The target was a bacterial Arm DNA-binding domain-containing protein, of which the sequence shown may be a single domain. Its site combined a positively charged N-terminal loop with a neighbouring helix, loop and strands that offered hydrophobic side chains.

Target sequence: MPKRTVPLTDIQVRNIKPQQKEIKLFDGGGLFLLVTPAGGKLWRLKYRFDGKDKKLSFGAYPEISLLAARQKRDEARA

Starting binder, a nanobody of 125 residues: QVQLVESGGGLVQAGGSLRLACIASGRTSSLYAMAWFRQAPGKEREFVAAILVNYDITYYGESVKGRFTISRDNAKNTVYLQMNRLKPEDTAVYFCAADADDEGFSTEPKDFDFWGQGTQVTVSS

This is the structural model for those sequences.
Amino acid sequence: MPKRTVPLTDIQVRNIKPQQKEIKLFDGGGLFLLVTPAGGKLWRLKYRFDGKDKKLSFGAYPEISLLAARQKRDEARA
Amino acid sequence: QVQLVESGGGLVQAGGSLRLACIASGRTSSLYAMAWFRQAPGKEREFVAAILVNYDITYYGESVKGRFTISRDNAKNTVYLQMNRLKPEDTAVYFCAADADDEGFSTEPKDFDFWGQGTQVTVSS
Repeated sequence: MPKRTVPLTDIQVRNIKPQQKEIKLFDGGGLFLLVTPAGGKLWRLKYRFDGKDKKLSFGAYPEISLLAARQKRDEARA
Repeated sequence: QVQLVESGGGLVQAGGSLRLACIASGRTSSLYAMAWFRQAPGKEREFVAAILVNYDITYYGESVKGRFTISRDNAKNTVYLQMNRLKPEDTAVYFCAADADDEGFSTEPKDFDFWGQGTQVTVSS
């Protein structure tokens, strides 16, 4: 069964601090925030195509807001 | 391949405090989240609190927010639930659970791979 992921909040995205290793925080529907050790906050969409895992990049927070990233996810999944 | 053992349950008067512990053993390096659920008689298991392993990110159920605190001792593979200002409504069997799936966090019991046997918490009025 598909996992029902707890969505991110604006506060979580804004306040998350980088760590020694990458952090992946999922919002649901394959959308996640990648927090790099250097402090980058990058929006990615994980999806399956032809039996393989694929990823799209939607840009970086804060230029791309959580709401905008969700809109990009929904458009890409349609 | 992961075993979870709860401790710290017992009988306490309303307004009191208890601290639960969950010790994880086995192949614990793959865990993504550890959580507490509870089940009162005649009710479904209810999400209480969770912590994402390695990230110090915590989540709380609405009925316990502000009263319960989840924490983790990285050195001991142990998660704690500090329960303050306990109410009779908090009476339940408390279960520790763990999730190895790193594709998102869920509060649904069916999404957790490993479970402890539970520890009884009884809050008297």

Numbering runs sequentially along each chain rather than following an antibody scheme. All structures and binding outcomes here were computed, and none was measured.

Initially, the binder's CDR3 loop lay along the target's Lys3 to Val6 and reached Phe26 and Lys46, while CDR2 met Val6, Gln12, Ile16, Ile23 and Leu25. Each candidate was built from, and compared with, the best design so far, called the incumbent.

## Candidate 1

Asp102Glu, in CDR3, was predicted to be tolerated. Asp102 had only grazed the target's Lys24 and Phe26, whereas the longer glutamate formed a salt bridge with Lys24. Exposed ion pairs often gain little over contact with water, which may explain the lack of benefit. The starting design remained the incumbent.

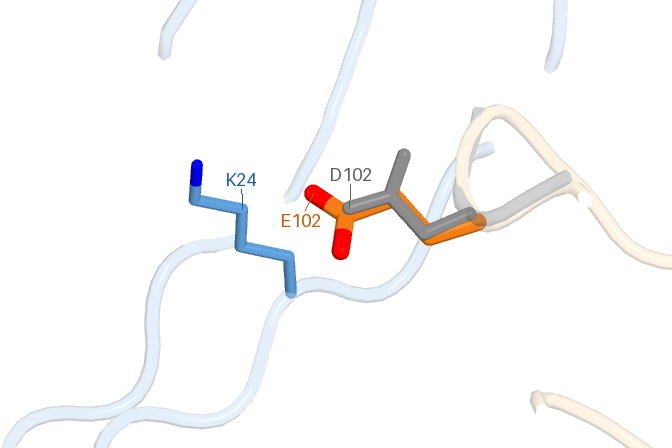
Asp102Glu beside the target's Lys24, with the old side chain in gray, the new one in orange and target residues in blue. Dashes in these pictures mark polar contacts in a single prediction; a bond that most other predictions lack is treated as absent in the text.

## Candidate 2

With Asp102Met and Ser106Asp together in CDR3, the modelled interaction got weaker. Asp102 had been peripheral, but Ser106 had packed against the target's Lys3 and hydrogen-bonded to the backbone of Arg4. The candidate could not be placed reliably, and neither replacement could be blamed individually. Both were discarded.

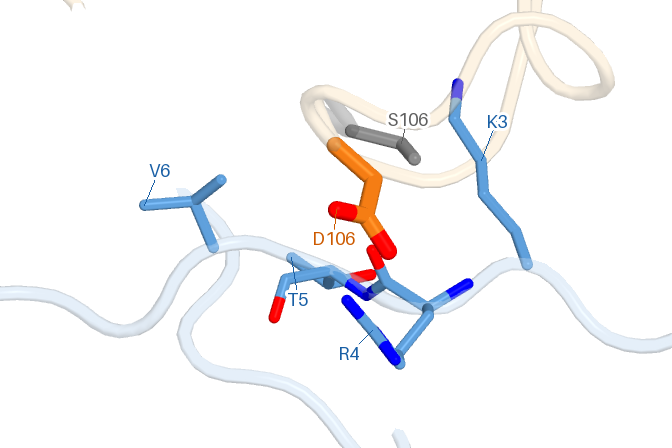
Ser106Asp, laid onto the incumbent's pose, near the target's Lys3, Arg4, Thr5 and Val6.

## Candidate 3

Gly104Pro, in CDR3, was predicted to be damaging and was dropped. The glycine's backbone had hydrogen-bonded to the target's Lys3, and with proline no dependable pose emerged. Glycine needs little room and permits unusual backbone angles, so the loop may have relied on either property.

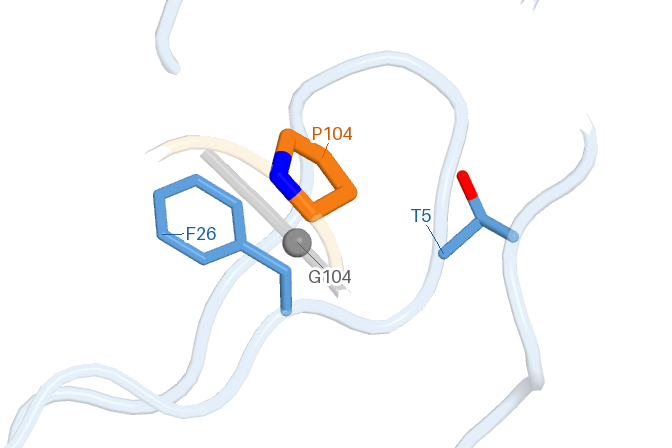
Gly104Pro with the target's Thr5 and Phe26.

## Candidate 4

Ser106Leu weakened the modelled interaction and was not kept. Leucine is bulkier than serine and lacks its hydroxyl, perhaps a poor match for a position close against the target's Lys3 and Arg4 backbone. The pose was too uncertain to confirm this.

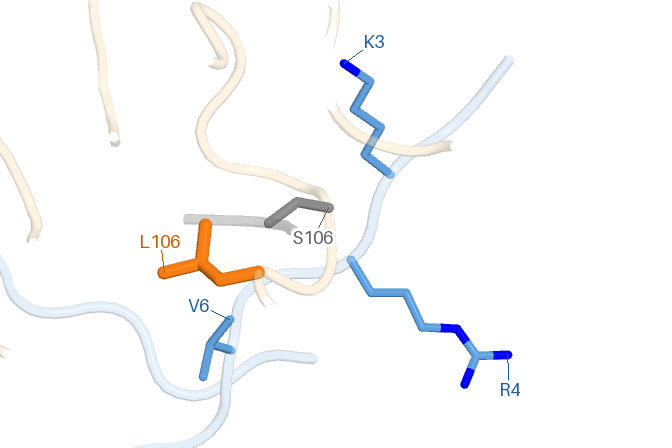
Ser106Leu near the target's Lys3, Arg4 and Val6.

## Candidate 5

Tyr55Val, in CDR2, made the modelled interaction much stronger. Tyrosine had rested on the target's Ile23 and Leu25, while valine sat against Ile16 and Ile23.

Other contacts shifted too. The binder's Tyr32, in CDR1, now packed on the target's Phe26 and hydrogen-bonded to its backbone. Asp102 took over from Glu103 the salt bridge to the target's Lys46, and Ser106 lost its hydrogen bond to Arg4. The compact hydrophobic side chain probably let the binder settle more favorably. This candidate became the incumbent.

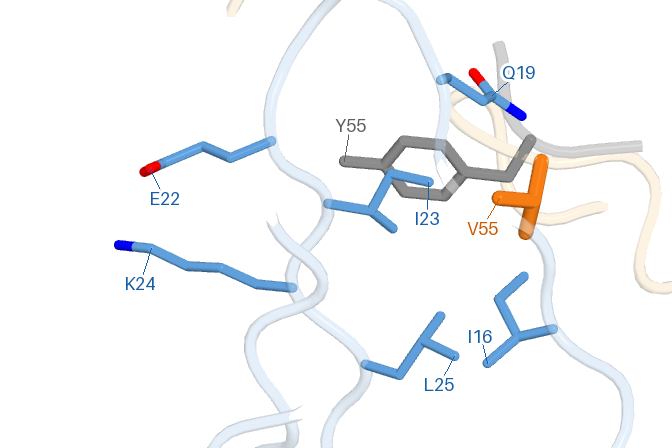
Tyr55Val among the target's Ile16, Gln19, Glu22, Ile23, Lys24 and Leu25.

## Candidate 6

Ser106Tyr was predicted to be severely damaging and was rejected. Serine had still packed on the target's Lys3, but tyrosine left the binder without a credible pose. Since tyrosine also carries a hydroxyl, this result and the leucine result together suggested a shortage of room.

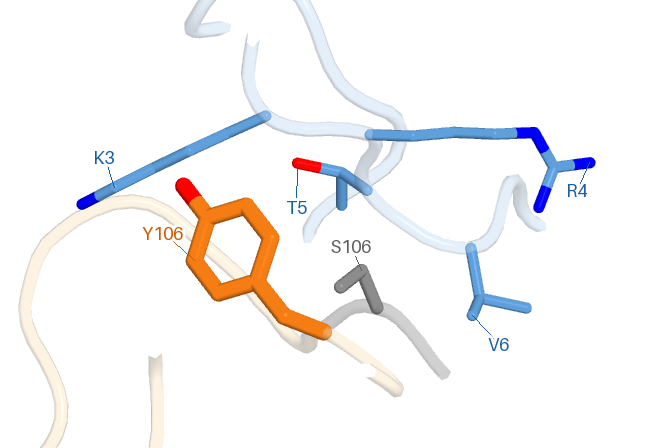
Ser106Tyr alongside the target's Lys3, Arg4, Thr5 and Val6.

## Candidate 7

Asn54Arg, in CDR2, left the modelled interaction essentially unchanged. Arginine preserved the backbone hydrogen bond to the target's Gln19 and added a hydrogen bond to the backbone of Glu22, while the binder's Ile57 gained contact with Gln12. The cost of immobilizing a long side chain may have offset these additions. The incumbent stood.

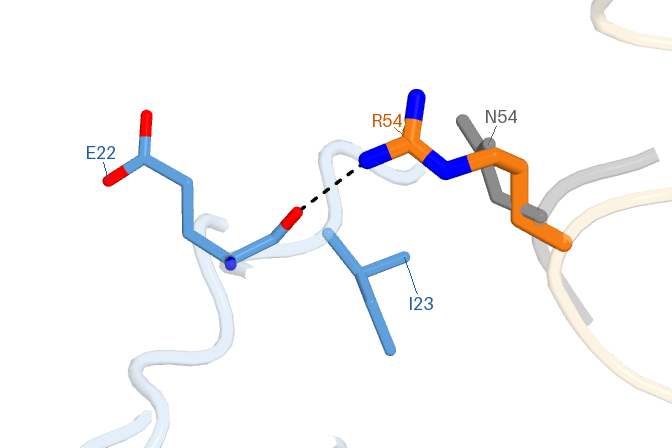
Asn54Arg next to the target's Glu22 and Ile23.

## Candidate 8

With Gly104Met, the modelled interaction got much weaker, and the glycine was retained. Its backbone had bonded to the target's Lys3, whereas the methionine candidate had no trustworthy pose. Methionine lacks proline's rigid ring, so the difficulty seemed to lie in having a side chain there at all.

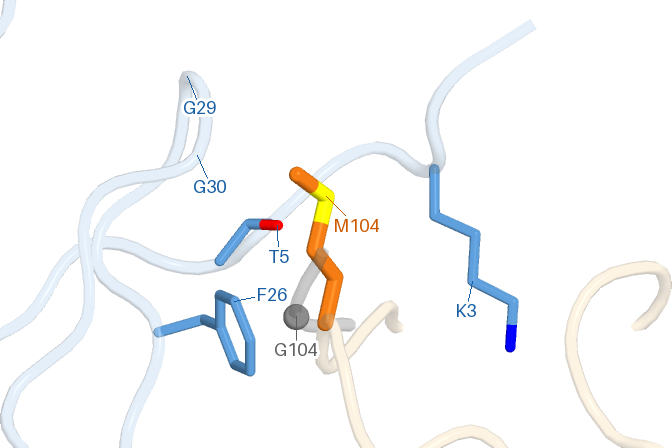
Gly104Met with the target's Lys3, Thr5, Phe26, Gly29 and Gly30.

## Candidate 9

Asn54Tyr was predicted to be damaging and was set aside. The backbone hydrogen bond to the target's Gln19 dwindled to a glancing contact. Although the binder's Ile57 reached Gln12, Val55 left Ile23 and Glu108 lost its salt bridge to Arg4. The rigid ring apparently disturbed a loop that had accommodated flexible arginine.

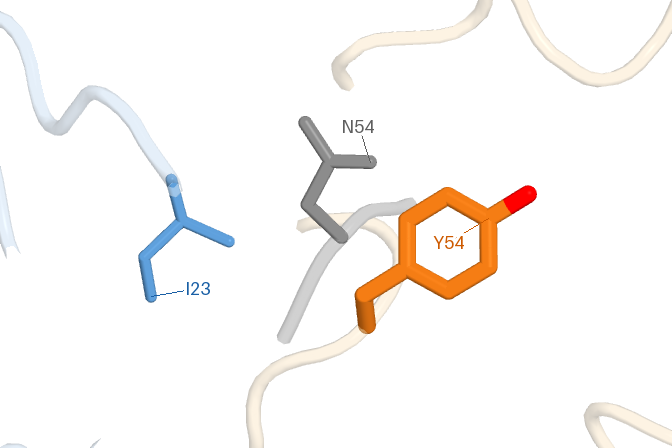
Asn54Tyr beside the target's Ile23.

## Candidate 10

The modelled interaction got weaker with Val55Gln, so valine stayed. Glutamine still touched the target's Ile16 and hydrogen-bonded to the backbone of Lys17, but gave up Ile23. The binder's Tyr32 gained Leu25, while Ile57 traded Leu25 for Gln12. A polar amide was probably a poor substitute for valine against two isoleucines.

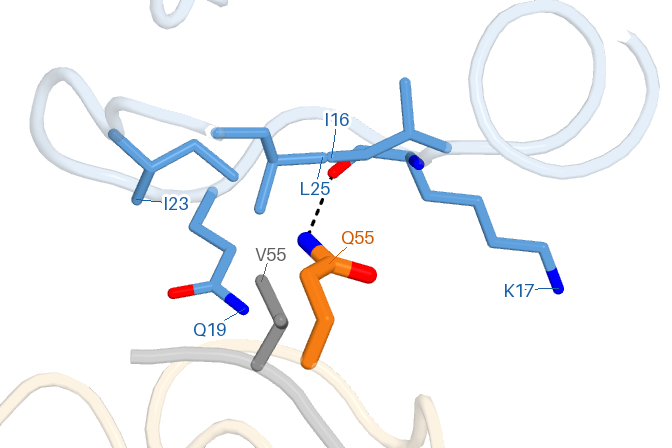
Val55Gln among the target's Ile16, Lys17, Gln19, Ile23 and Leu25.

## Candidate 11

Tyr59Phe in CDR2, combined with Asp101Trp in CDR3, was predicted to be highly damaging. Phenylalanine packed on the target's Val6 and Gln12 but lacked tyrosine's hydrogen bond to Gln12. Tryptophan found no lasting contact where aspartate had formed a salt bridge with the target's Lys3.

The binder's Gly104 and Ser106 also lost Lys3, though Ile57 gained Gln12. The loosened hold on Lys3 was a plausible cause, but the replacements were not tested separately. Neither was kept.

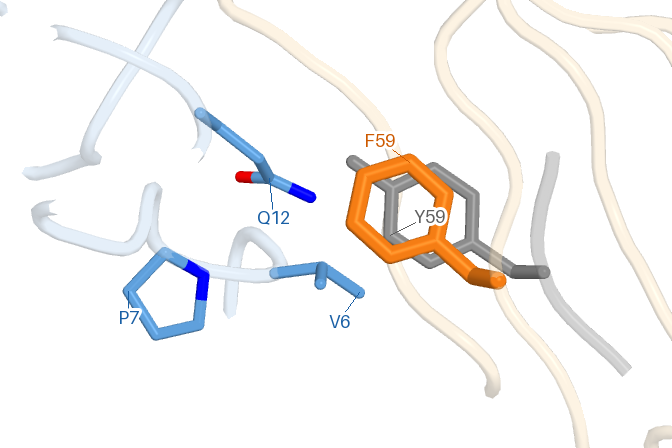
Tyr59Phe with the target's Val6, Pro7 and Gln12.

## Candidate 12

Thr107Asn, in CDR3, gave a weaker modelled interaction and was abandoned. Both side chains merely brushed the target's Val6, so the contacts did not explain the loss.

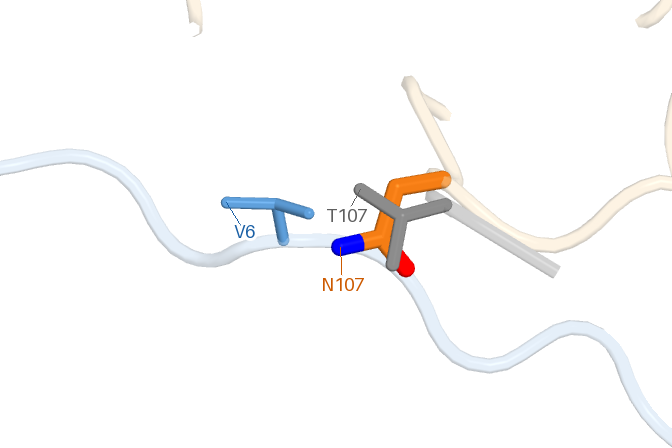
Thr107Asn near the target's Val6.

## Candidate 13

Asp99Phe, in CDR3, was predicted to be tolerated. A salt bridge with the target's Lys3 gave way to packing against it, which lysine's long hydrocarbon stem allows. The binder's Tyr32 gained Leu25, and Ser106 exchanged its Lys3 contact for a hydrogen bond to the Arg4 backbone. Hydrogen bonds from Tyr59 to the target's Gln12 and from the Glu103 backbone to Thr5 disappeared. Gains and losses seemed to balance, and the incumbent was unchanged.

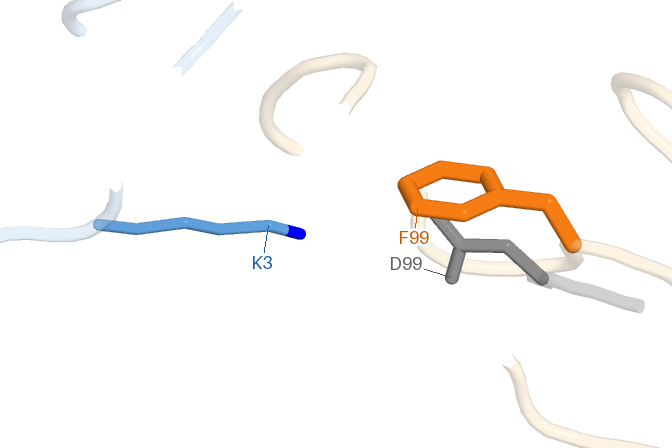
Asp99Phe against the target's Lys3.

## Candidate 14

Asn54Gln and Thr107Arg together were predicted to be advantageous. Glutamine kept the backbone hydrogen bond to the target's Gln19, bonded to the Glu22 backbone and packed on Ile23. Arginine, like threonine, scarcely met Val6, and the binder's Ile57 exchanged Leu25 for Gln12.

The new contacts centred on position 54, but without either replacement tested alone, the credit could not be assigned. Both entered the new incumbent.

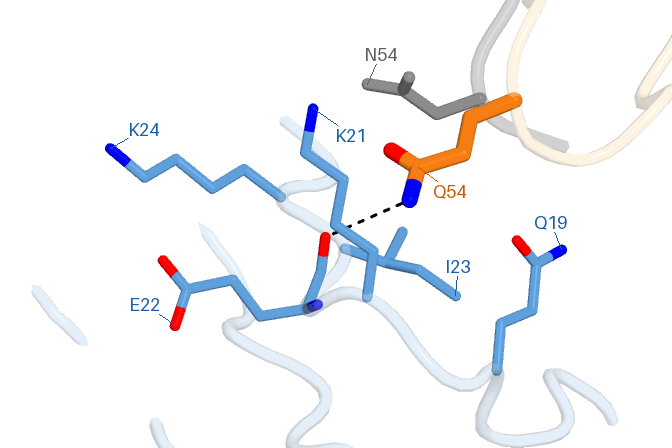
Asn54Gln with the target's Gln19, Lys21, Glu22, Ile23 and Lys24.

## Candidate 15

With Ile57Phe, in CDR2, the modelled interaction got stronger. Isoleucine had by now packed only on the target's Gln12, whereas phenylalanine spanned Gln12, Ile16 and Leu25. Fuller coverage of this largely hydrophobic patch evidently outweighed the loss of the salt bridge from the binder's Glu108 to Arg4. This candidate became the incumbent.

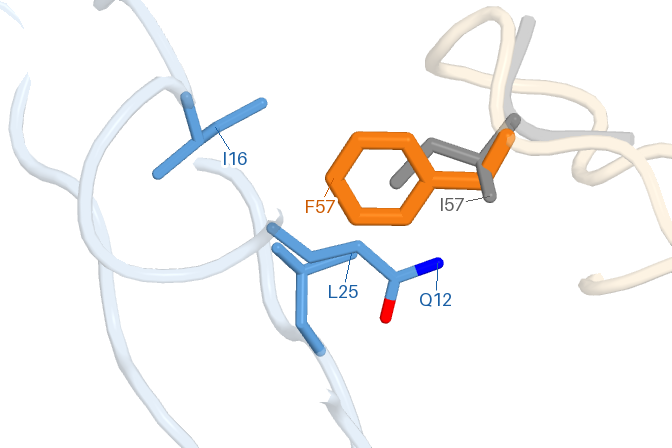
Ile57Phe against the target's Gln12, Ile16 and Leu25.

## Candidate 16

Gly104Gln made the modelled interaction far weaker and was discarded. Glutamine packed on the target's Lys3, but the backbone hydrogen bond was gone, as was the binder's Asp102 salt bridge to Lys46. New packing of Val55 on Leu25, and of Glu103 on Phe26 and Lys46, did not compensate. Like proline and methionine, glutamine probably could not fit the arrangement that glycine allowed.

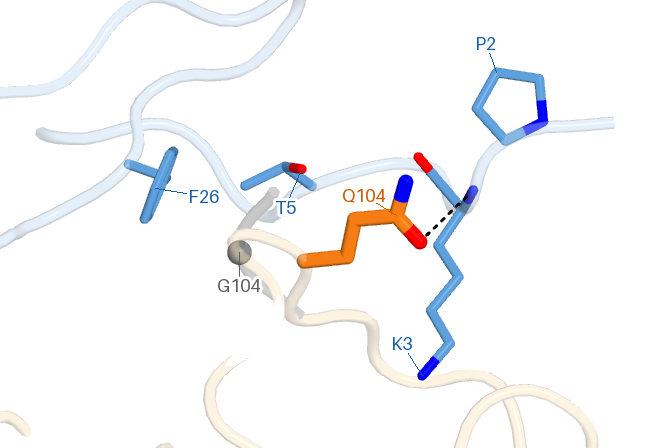
Gly104Gln with the target's Pro2, Lys3, Thr5 and Phe26.

## What the predictions favored

The best design was candidate 15, carrying Asn54Gln, Tyr55Val, Ile57Phe and Thr107Arg. Its modelled interaction was much stronger than the starting design's, and its interface was predicted with confidence.

Final sequence: QVQLVESGGGLVQAGGSLRLACIASGRTSSLYAMAWFRQAPGKEREFVAAILVQVDFTYYGESVKGRFTISRDNAKNTVYLQMNRLKPEDTAVYFCAADADDEGFSREPKDFDFWGQGTQVTVSS

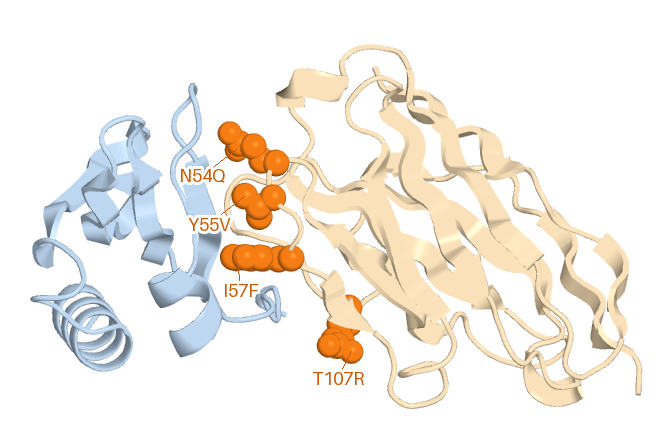
The final complex, with the target in pale blue, the binder in pale orange and the replaced side chains as orange spheres.

Over the target's Ile16, Ile23 and Leu25, the predictions favored closely fitted hydrophobic side chains: compact valine at binder position 55, rather than tyrosine or glutamine, and broad phenylalanine at 57. Position 54 suited flexible polar side chains better than a ring, though glutamine's advantage appeared only alongside Arg107. The binder's Tyr32 and Tyr59 combined packing with hydrogen bonding, at the target's Phe26 and at Val6 and Gln12 respectively.

Along the target's N-terminal loop, the predictions favored preserving the backbone hydrogen bonds of the binder's Glu103, Gly104 and Phe105. The binder's Asp99 and Asp101 paired with Lys3, and Asp102 with Lys46, although position 99 also accepted phenylalanine and an added salt bridge to Lys24 brought no predicted gain. The clearest changes to avoid were a side chain at position 104 and a bulky one in place of Ser106.